# Reshaping a minibinder against an HPt domain-containing protein

The target is an HPt domain-containing protein from Sphingobacteriales.

Target sequence: MDNAGFKLDLSYLKDVASGSDEFMIDMIDLFLDQTPAYFEQMEQFITEEDWSKVADIAHKIKPTLAFMGVDSARESMAEIEQNARNLINLETISPAFQLLKEMSVHLYKQLEEVKASLQNPS

Starting binder sequence: SSEKIIKKIERLNRAIKFLKKQKPEVEEKIKKLKNSNDPEYIKELQPLEDIEDLIEDFEEQIEELLKKLQ

Predicted structure:
């Protein structure tokens, strides 16, 4: 868990949304819909040692993590992107990815809870 | 199904429209800080990059989804 210390901070997403629950729901839905598949692709590319494709997919995941308020995950993903692109510290990529994958399971659950709250306000 | 693809395209388009409204606001903030020689503009570079990258990815996804509707 990146993870005992993992903290979901939606303040940036809320600020960008300017009070639009619909936008927040749209962004959460897009994240939940696409991100598991991106992580599966990234894991496959890491296994194949296709570092160019690792960098490309990390690039796509990185901004979505920032919007979901997980800045530490964004920075870890950015480091993977840089290392894969530049072919440096390659031995660090698989362990860093596995921590992010483990974190993502908890993130998905918390985002589902946030979405449910937005759809059923009290 | 075609209905699911269309709904995702609609969601992506709504998100892009919102992000494109935010981009110039971040750019203007950066411009003001630079004009006053305030190094705080550096903190806004990452949000701008993230907005730009997300728009690019969402537009790419729409292109791919439109191919699936053919």
């Amino acid at each position: 868990m990146d993870n005992a210390g993992f903290k979901l901070d939606l303040s940036y997403l809320k600020d960008v949304a300017s009070g639009s629950d619909e936008f927040m729901i749209d962004m959460i839905d897009l994240f939940l819909d696409q991100t598991p598949a991106y992580f599966e692709q990234m894991e496959q590319f890491i296994t194949e040692e296709d570092w160019s494709k690792v960098a490309d997919i990390a690039h796509k995941i990185k901004p979505t993590l920032a919007f979901m308020g997980v800045d530490s995950a964004r920075e870890s993903m950015a480091e993977i992107e840089q290392n894969a692109r530049n072919l440096i510290n390659l031995e660090t990529i698989s362990p860093a990815f596995q921590l992010l994958k483990e974190m993502s399971v908890h993130l998905y659950k918390q985002l589902e809870e946030v979405k449910a709250s937005l759809q059923n306000p009290s | 199904s075609s209905e699911k693809i269309i709904k995702k395209i609609e969601r992506l388009n709504r998100a892009i429209k919102f992000l494109k409204k935010q981009k110039p606001e971040v750019e203007e903030k950066i411009k003001k800080l630079k004009n006053s020689n305030d190094p705080e503009y550096i903190k806004e570079l990452q949000p701008l990059e993230d907005i730009e990258d997300l728009i690019e990815d969402f537009e790419e996804q729409i292109e791919e989804l439109l191919k699936k509707l053919q």

All structures and outcomes here are computed, and none is measured by experiment.

## The nonpolar surface around target Leu30 and Phe67

The first candidate combines p.Leu19Tyr, p.Ile51Leu and p.Asp57Gln in the binder, and ranks worse than the start, which remains the working design. Tyr19 still rests on target Phe67, but Leu51 loses that contact. Gln57 trades a hydrogen bond to target Tyr38 for one to the backbone of target Lys60, whose salt bridge with binder Glu60 also goes. Either the nonpolar or the polar losses could be responsible.

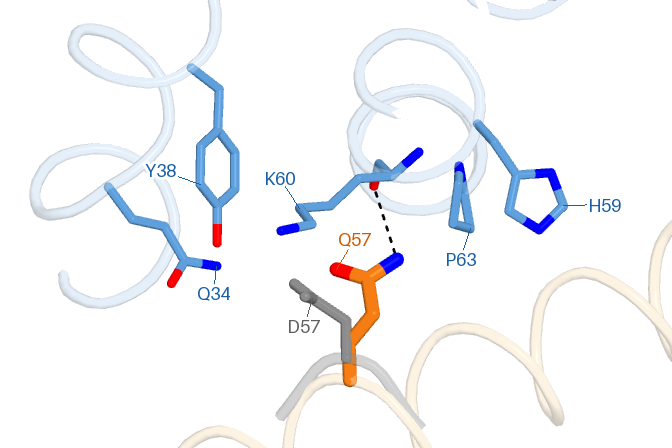
The p.Asp57Gln swap near target Tyr38 and Lys60, with the old side chain gray, the new one orange and target residues blue. Throughout, dashed lines are the polar contacts of just the one model drawn; the text follows the consensus of the predictions, so the two can differ.

With p.Leu12Ala, p.Ala15Met and p.Asp53Thr, the candidate scores below the working design. Met15 reaches target Phe23, Asp26 and Met27, and Thr53 adds target His59. However, Ala12 lets go of target Leu30, while binder Arg11 shifts its salt bridges from target Asp26 and Asp29 to Asp33, previously the partner of binder Lys8. The added packing apparently cannot offset this rearrangement.

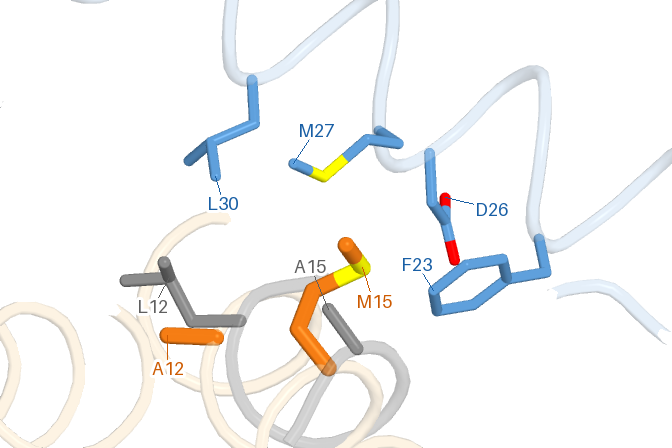
The p.Ala15Met and p.Leu12Ala swaps beside target Phe23, Asp26, Met27 and Leu30.

Combining p.Glu49Ile, p.Ile51Val and p.Leu54Trp gives a poorer predicted binder. Trp54 keeps the leucine's partners, target Pro63 and Phe67, and extends to target Tyr12 and Val16. Yet binder positions 19 and 51 both come off that phenylalanine, and Ile49 cannot keep the salt bridge to target Lys62. The large indole may gain its contacts at its neighbours' expense.

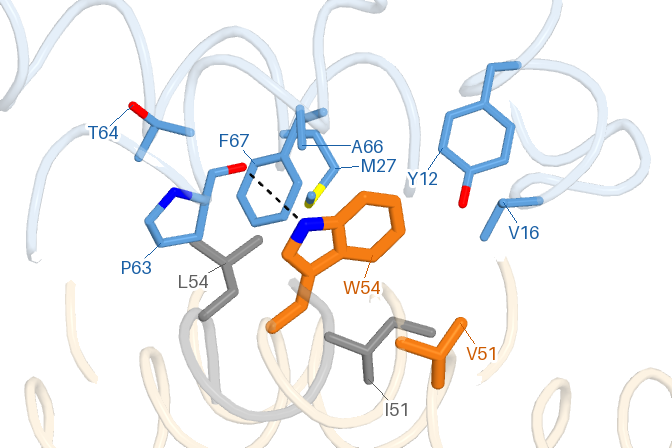
The p.Leu54Trp and p.Ile51Val swaps among target Tyr12, Val16, Pro63 and Phe67.

## Target Pro63 and the charged borders

The pair p.Asp50Val and p.Phe58Trp is inferior by the score. Val50 lies against target Pro63, Ala66 and Phe67, but gives up the aspartate's salt bridge to target Arg74, and binder Ile51 leaves target Phe67. Trp58 meets target Met27 and Leu30 just as phenylalanine does. The contacts point toward position 50, though the bulkier ring could also matter.

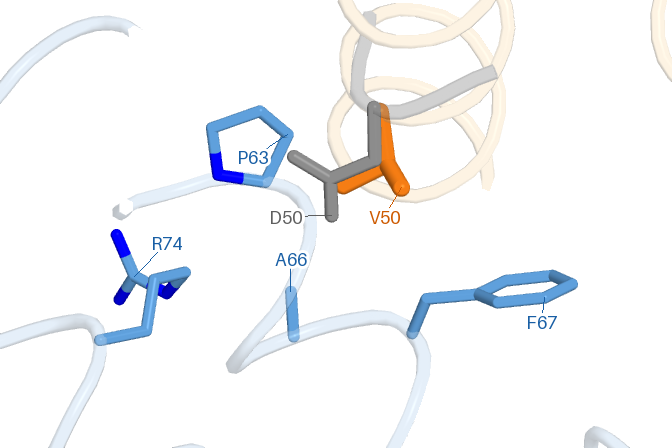
The p.Asp50Val swap facing target Pro63, Ala66, Phe67 and Arg74.

Next come p.Arg11Lys, p.Asp50Leu and p.Ile51Ala, which rank far worse. On the binder's first helix, Lys11 pairs with target Asp29 but no longer with Asp26, plausibly because an amine spans less than arginine's broad guanidinium. On the second helix, Leu50 and Gln46 are both detached from target Arg74, and Ala51 falls short of target Phe67. The large drop cannot be assigned to one swap.

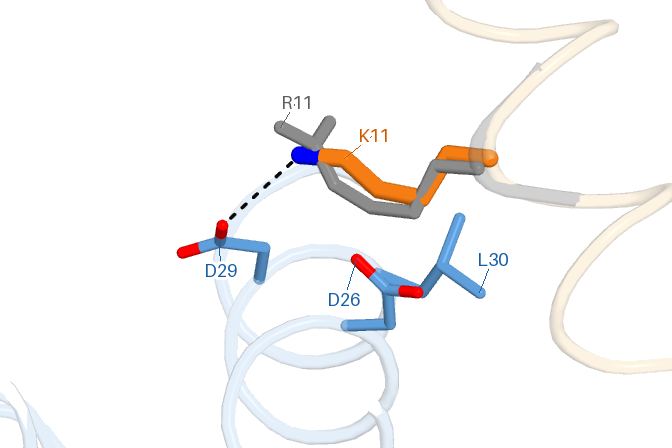
The p.Arg11Lys swap opposite target Asp26, Asp29 and Leu30.

A candidate carrying p.Glu49Trp, p.Asp50Thr and p.Gln61Ala scores below the working design. Trp49 finds no lasting partner and Thr50 only grazes the surface, so the salt bridges to target Lys62 and Arg74 disappear. Ala61 cannot make the glutamine's hydrogen bonds to target Gln34 and Tyr38. Polar contacts are shed along the second helix with little in return.

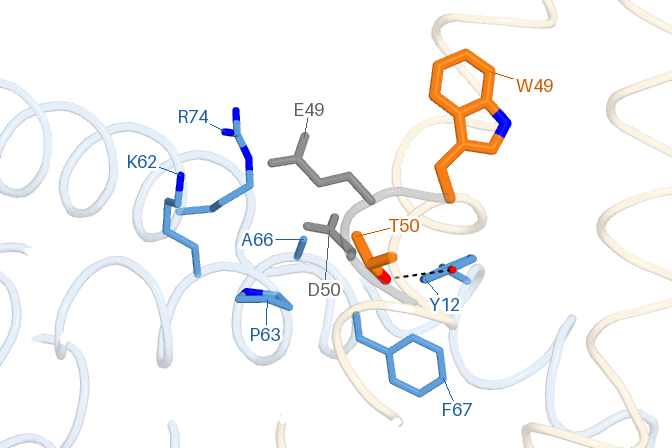
The p.Asp50Thr and p.Glu49Trp swaps near target Lys62, Pro63 and Arg74.

The swaps p.Leu12Ile and p.Ile51Val leave the ranking about level and are not kept. Ile12 still sits on target Leu30, Val51 holds target Phe67 in this setting, and binder Asp57 gains a salt bridge to target Lys60. Both sites seem to accept a different aliphatic shape when the packing survives.

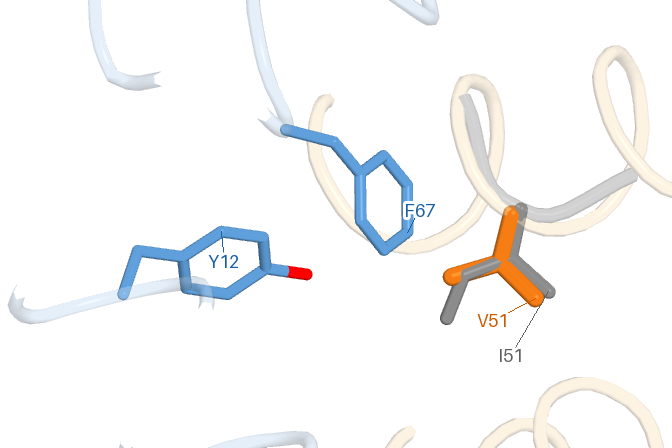
The p.Ile51Val swap beside target Tyr12 and Phe67.

Together, p.Glu49Met, p.Asp53Ser and p.Glu60Arg make a poorer predicted binder. Ser53 stays on target Pro63, but Met49 loses the pairing with target Lys62, and Arg60 puts a positive charge beside target Lys60 where glutamate offers a salt bridge. Stripping acids from a helix that faces lysines, and adding a base, probably spoils the charge match.

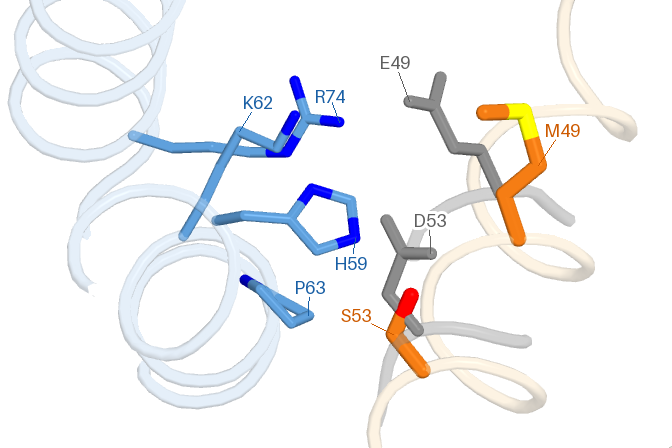
The p.Asp53Ser and p.Glu49Met swaps with target His59, Lys62, Pro63 and Arg74.

The candidate with p.Asp50Gln and p.Glu60Phe ranks worse. Gln50 hydrogen-bonds to target Tyr12 and touches target Ala66 instead of pairing with target Arg74, while Phe60 merely brushes target Lys60. Binder Ile51 also slips off target Phe67. Neutral groups appear to be weak substitutes for the acids along this basic edge.

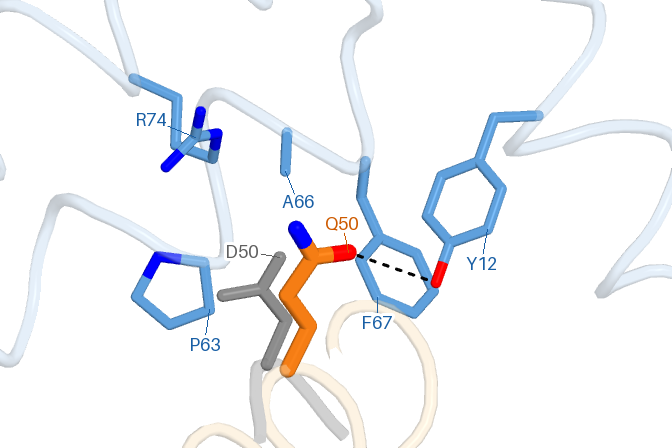
The p.Asp50Gln swap among target Tyr12, Ala66 and Arg74.

## The acidic patch at target Asp26, Asp29 and Asp33

Introducing p.Lys8Tyr and p.Glu49His leaves the score essentially unchanged, and the working design stays. Tyr8 leans on target Leu30 and Asp33, while binder Arg11 takes over the salt bridge to that aspartate. His49 has no stable partner, which suggests that the link to target Lys62 is dispensable and may not explain the earlier drops.

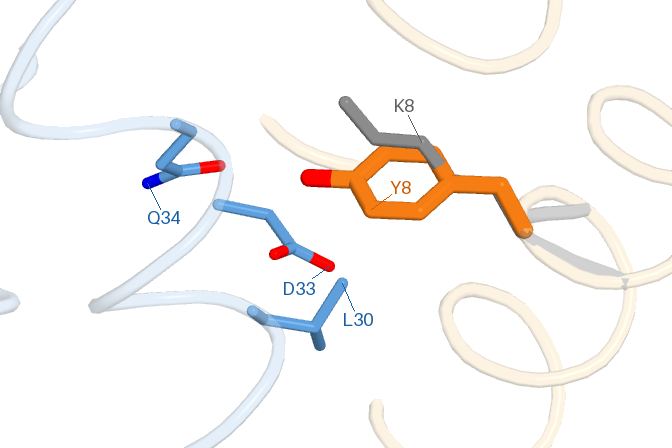
The p.Lys8Tyr swap next to target Leu30, Asp33 and Gln34.

With p.Arg11Tyr and p.Gln46Asp, the candidate is far inferior by the score. Tyr11 touches only target Asp26, losing the arginine's salt bridges to target Asp26 and Asp29 and its packing against Leu30. Asp46 does form a salt bridge with target Arg74, but contacts with target Ser20, Tyr38 and Phe67 loosen elsewhere. Losing Arg11 is the likeliest cause, although it is not isolated.

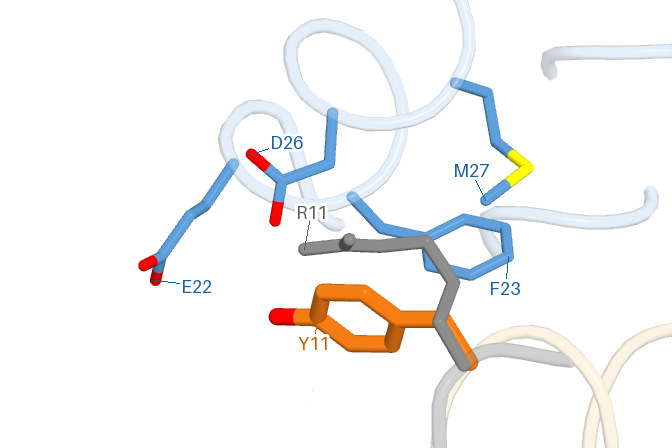
The p.Arg11Tyr swap near target Glu22, Phe23, Asp26 and Met27, with the old binder laid onto the new pose.

The set p.Arg11Glu, p.Pro47Val and p.Asp53Glu scores below the working design. Glu11 brings a negative charge close to target Asp26 and Asp29, which should repel it. Val47 gains target Tyr12, and Glu53 moves from target Pro63 to His59. The contacts do not clearly explain why this charge reversal fares less badly than the candidate containing Lys11.

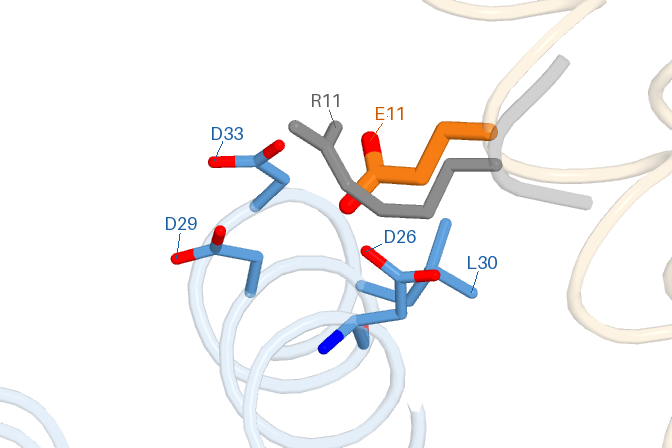
The p.Arg11Glu swap facing target Asp26, Asp29, Leu30 and Asp33.

## Target Gln34, Tyr38 and the nonpolar centre

Pairing p.Asp50Glu with p.Gln61Arg ranks about the same, and neither is carried forward. Glu50 lies on target Pro63 and Ala66 without bridging to Arg74, so that bridge is not indispensable, though the retained negative charge may still help. Arg61 replaces the glutamine's hydrogen bonds with one to the backbone of target Leu30 and rests against target Gln34, which may compensate.

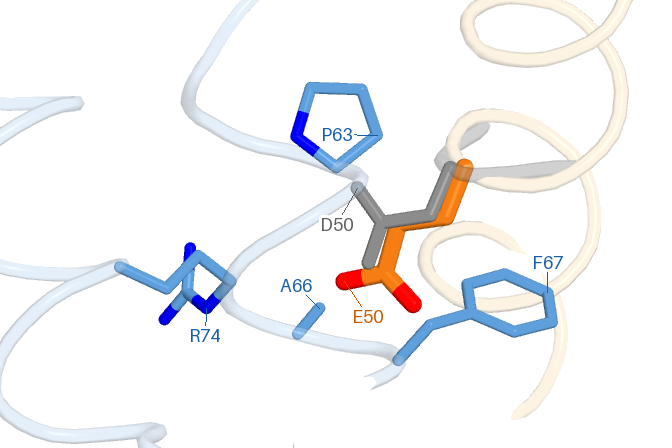
The p.Asp50Glu swap beside target Pro63, Ala66, Phe67 and Arg74.

The swaps p.Leu19Val and p.Gln61Ala yield a much poorer predicted binder. Val19 still reaches target Phe67, but binder Ile51 no longer does. Ala61 forfeits the hydrogen bonds to target Gln34 and Tyr38, and binder Asp57 loses that tyrosine too. Shortening side chains on both helices may unsettle how the whole binder sits.

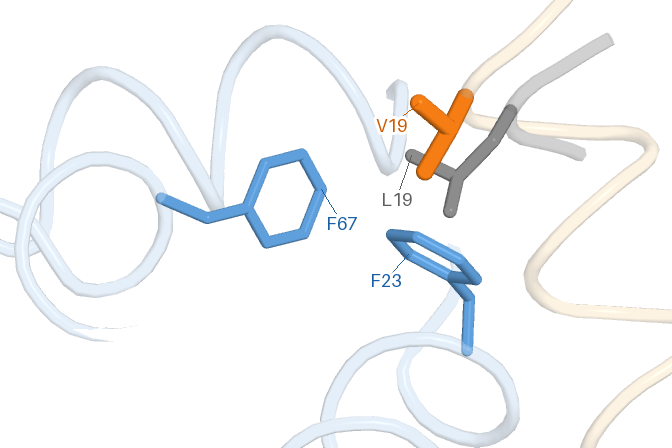
The p.Leu19Val swap with target Phe23 and Phe67.

The candidate with p.Phe18Ile and p.Phe58Tyr ranks better and becomes the working design. Ile18 keeps target Phe23 while giving up the ring's contacts with target Ala17 and Ser20. Tyr58 covers target Met27 and Leu30 as before. No new contact explains the gain; a compact side chain may fit position 18 more comfortably, or a hydroxyl may suit position 58.

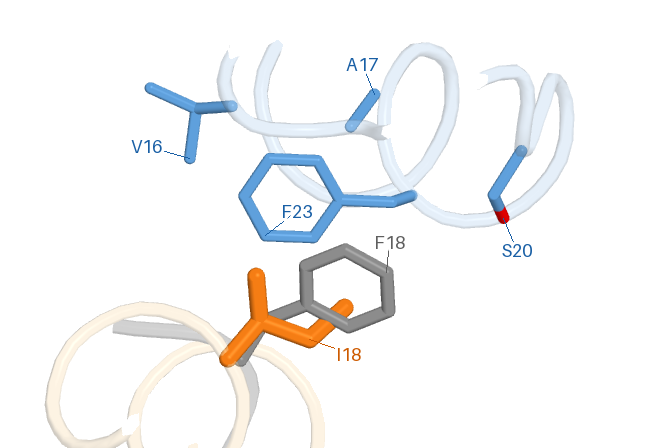
The p.Phe18Ile swap among target Val16, Ala17, Ser20 and Phe23.

On this background, p.Leu12Glu, p.Asp57Glu and p.Gln61Asn are inferior by the score. Glu12 still meets target Leu30, but a carboxylate is an unlikely match for a leucine on an acidic face. Glu57 preserves the contacts with target Tyr38 and Lys60, whereas the shorter Asn61 reaches only target Gln34. Binder Lys8 and Glu60 also lose their salt bridges, though binder Arg11 picks up target Asp33.

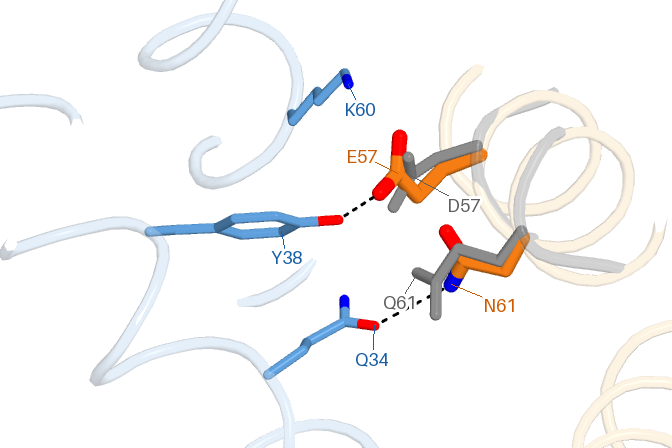
The p.Asp57Glu and p.Gln61Asn swaps opposite target Gln34, Tyr38 and Lys60.

## Along the target helix from Phe23 to Gln34

With p.Ala15Val, p.Lys17Pro and p.Ile51Thr, the candidate scores above the working design and replaces it. Where alanine hardly reaches the target, Val15 nestles against its Phe23, Asp26, Met27 and Leu30. Binder Leu19 adds target Phe23, and binder Gln22 hydrogen-bonds to target Tyr12. Pro17 makes no lasting contact and Thr51 only skims target Tyr12 and Phe67, so modest filling at position 15 is the most plausible contributor. An effect of proline on the helix cannot be excluded.

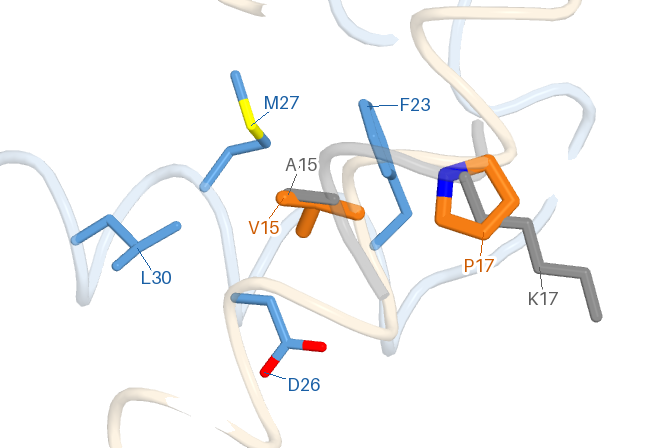
The p.Ala15Val and p.Lys17Pro swaps, shown with target Phe23, Asp26, Met27 and Leu30.

Adding p.Lys8Leu, p.Pro24Glu and p.Gln46Ile gives a better predicted binder, and all are carried forward. The new side chains hardly engage the target: Leu8 drops the salt bridge to target Asp33, Ile46 drops the hydrogen bond to target Arg74, and Glu24, like the proline, has no steady partner. The benefit may be indirect, since binder Arg11 now also pairs with target Asp33 and binder Thr51 settles onto target Phe67.

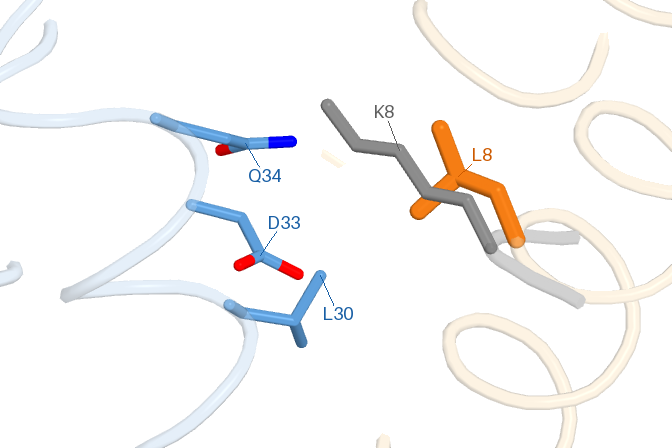
The p.Lys8Leu swap near target Leu30, Asp33 and Gln34.

The combination of p.Arg11Leu, p.Asp53Glu and p.Asp57Ala ranks far worse than the working design. Leu11 finds packing on target Phe23, Asp26 and Met27, but cannot pair with the aspartates. Ala57 loses the salt bridge that Asp57 by now makes with target Lys60, and binder Arg14 parts from target Glu22. A new bridge from Glu53 to target Lys62 apparently does not make up for these losses.

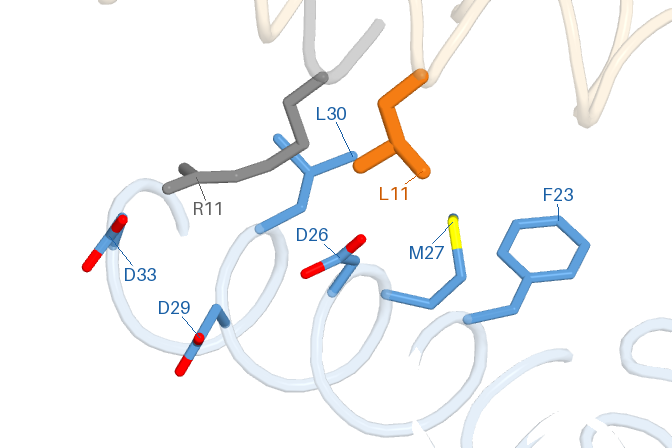
The p.Arg11Leu swap against target Phe23, Asp26, Met27, Asp29 and Asp33.

## The whole interface

The best design overall carries p.Lys8Leu, p.Ala15Val, p.Lys17Pro, p.Phe18Ile, p.Pro24Glu, p.Gln46Ile, p.Ile51Thr and p.Phe58Tyr. It ranks far better than the start, and its interface is predicted with confidence.

Final binder sequence: SSEKIIKLIERLNRVIPILKKQKEEVEEKIKKLKNSNDPEYIKELIPLEDTEDLIEDYEEQIEELLKKLQ

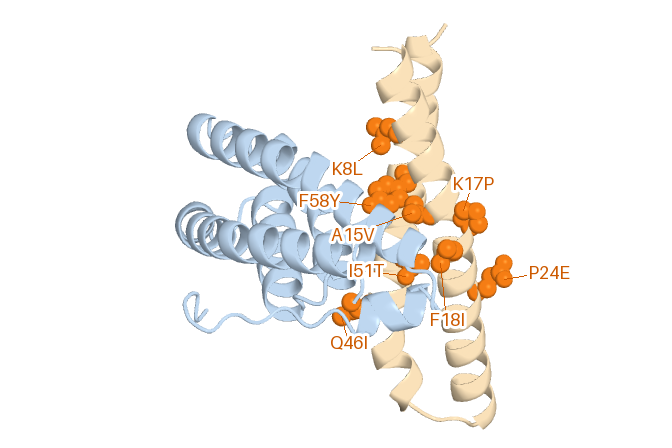
The final complex, with the target pale blue, the binder pale orange and side chains that differ from the start as orange spheres.

Because the swaps come in groups, preferences at single positions remain inferences. On the binder's first helix, the predictions favor Arg11 across target Asp26, Asp29 and Asp33, supported by Arg14 at target Glu22 and Asp26. Every candidate that replaces Arg11 ranks worse, usually by a wide margin. Moderate aliphatic side chains at binder positions 12, 15, 18 and 19 suit the surface formed by target Val16, Phe23, Met27, Leu30 and Phe67.

On the second helix, the predictions favor Thr51, Asp53 and Leu54 over the target's Pro63 and Phe67 patch, and Tyr58 on target Leu30. Around these belong an acid at position 50 near target Arg74, Asp57 at target Lys60, and a long polar side chain at position 61 near target Gln34. Binder positions 8, 46 and 49 appear able to give up their polar contacts.

The predictions disfavor candidates that put like charges beside the target's aspartates or Lys60, neutralize binder position 50, place tryptophan at 54 or 58, or cut 12 or 61 back to alanine. What they favor is a snug nonpolar centre with its main charge pairs preserved.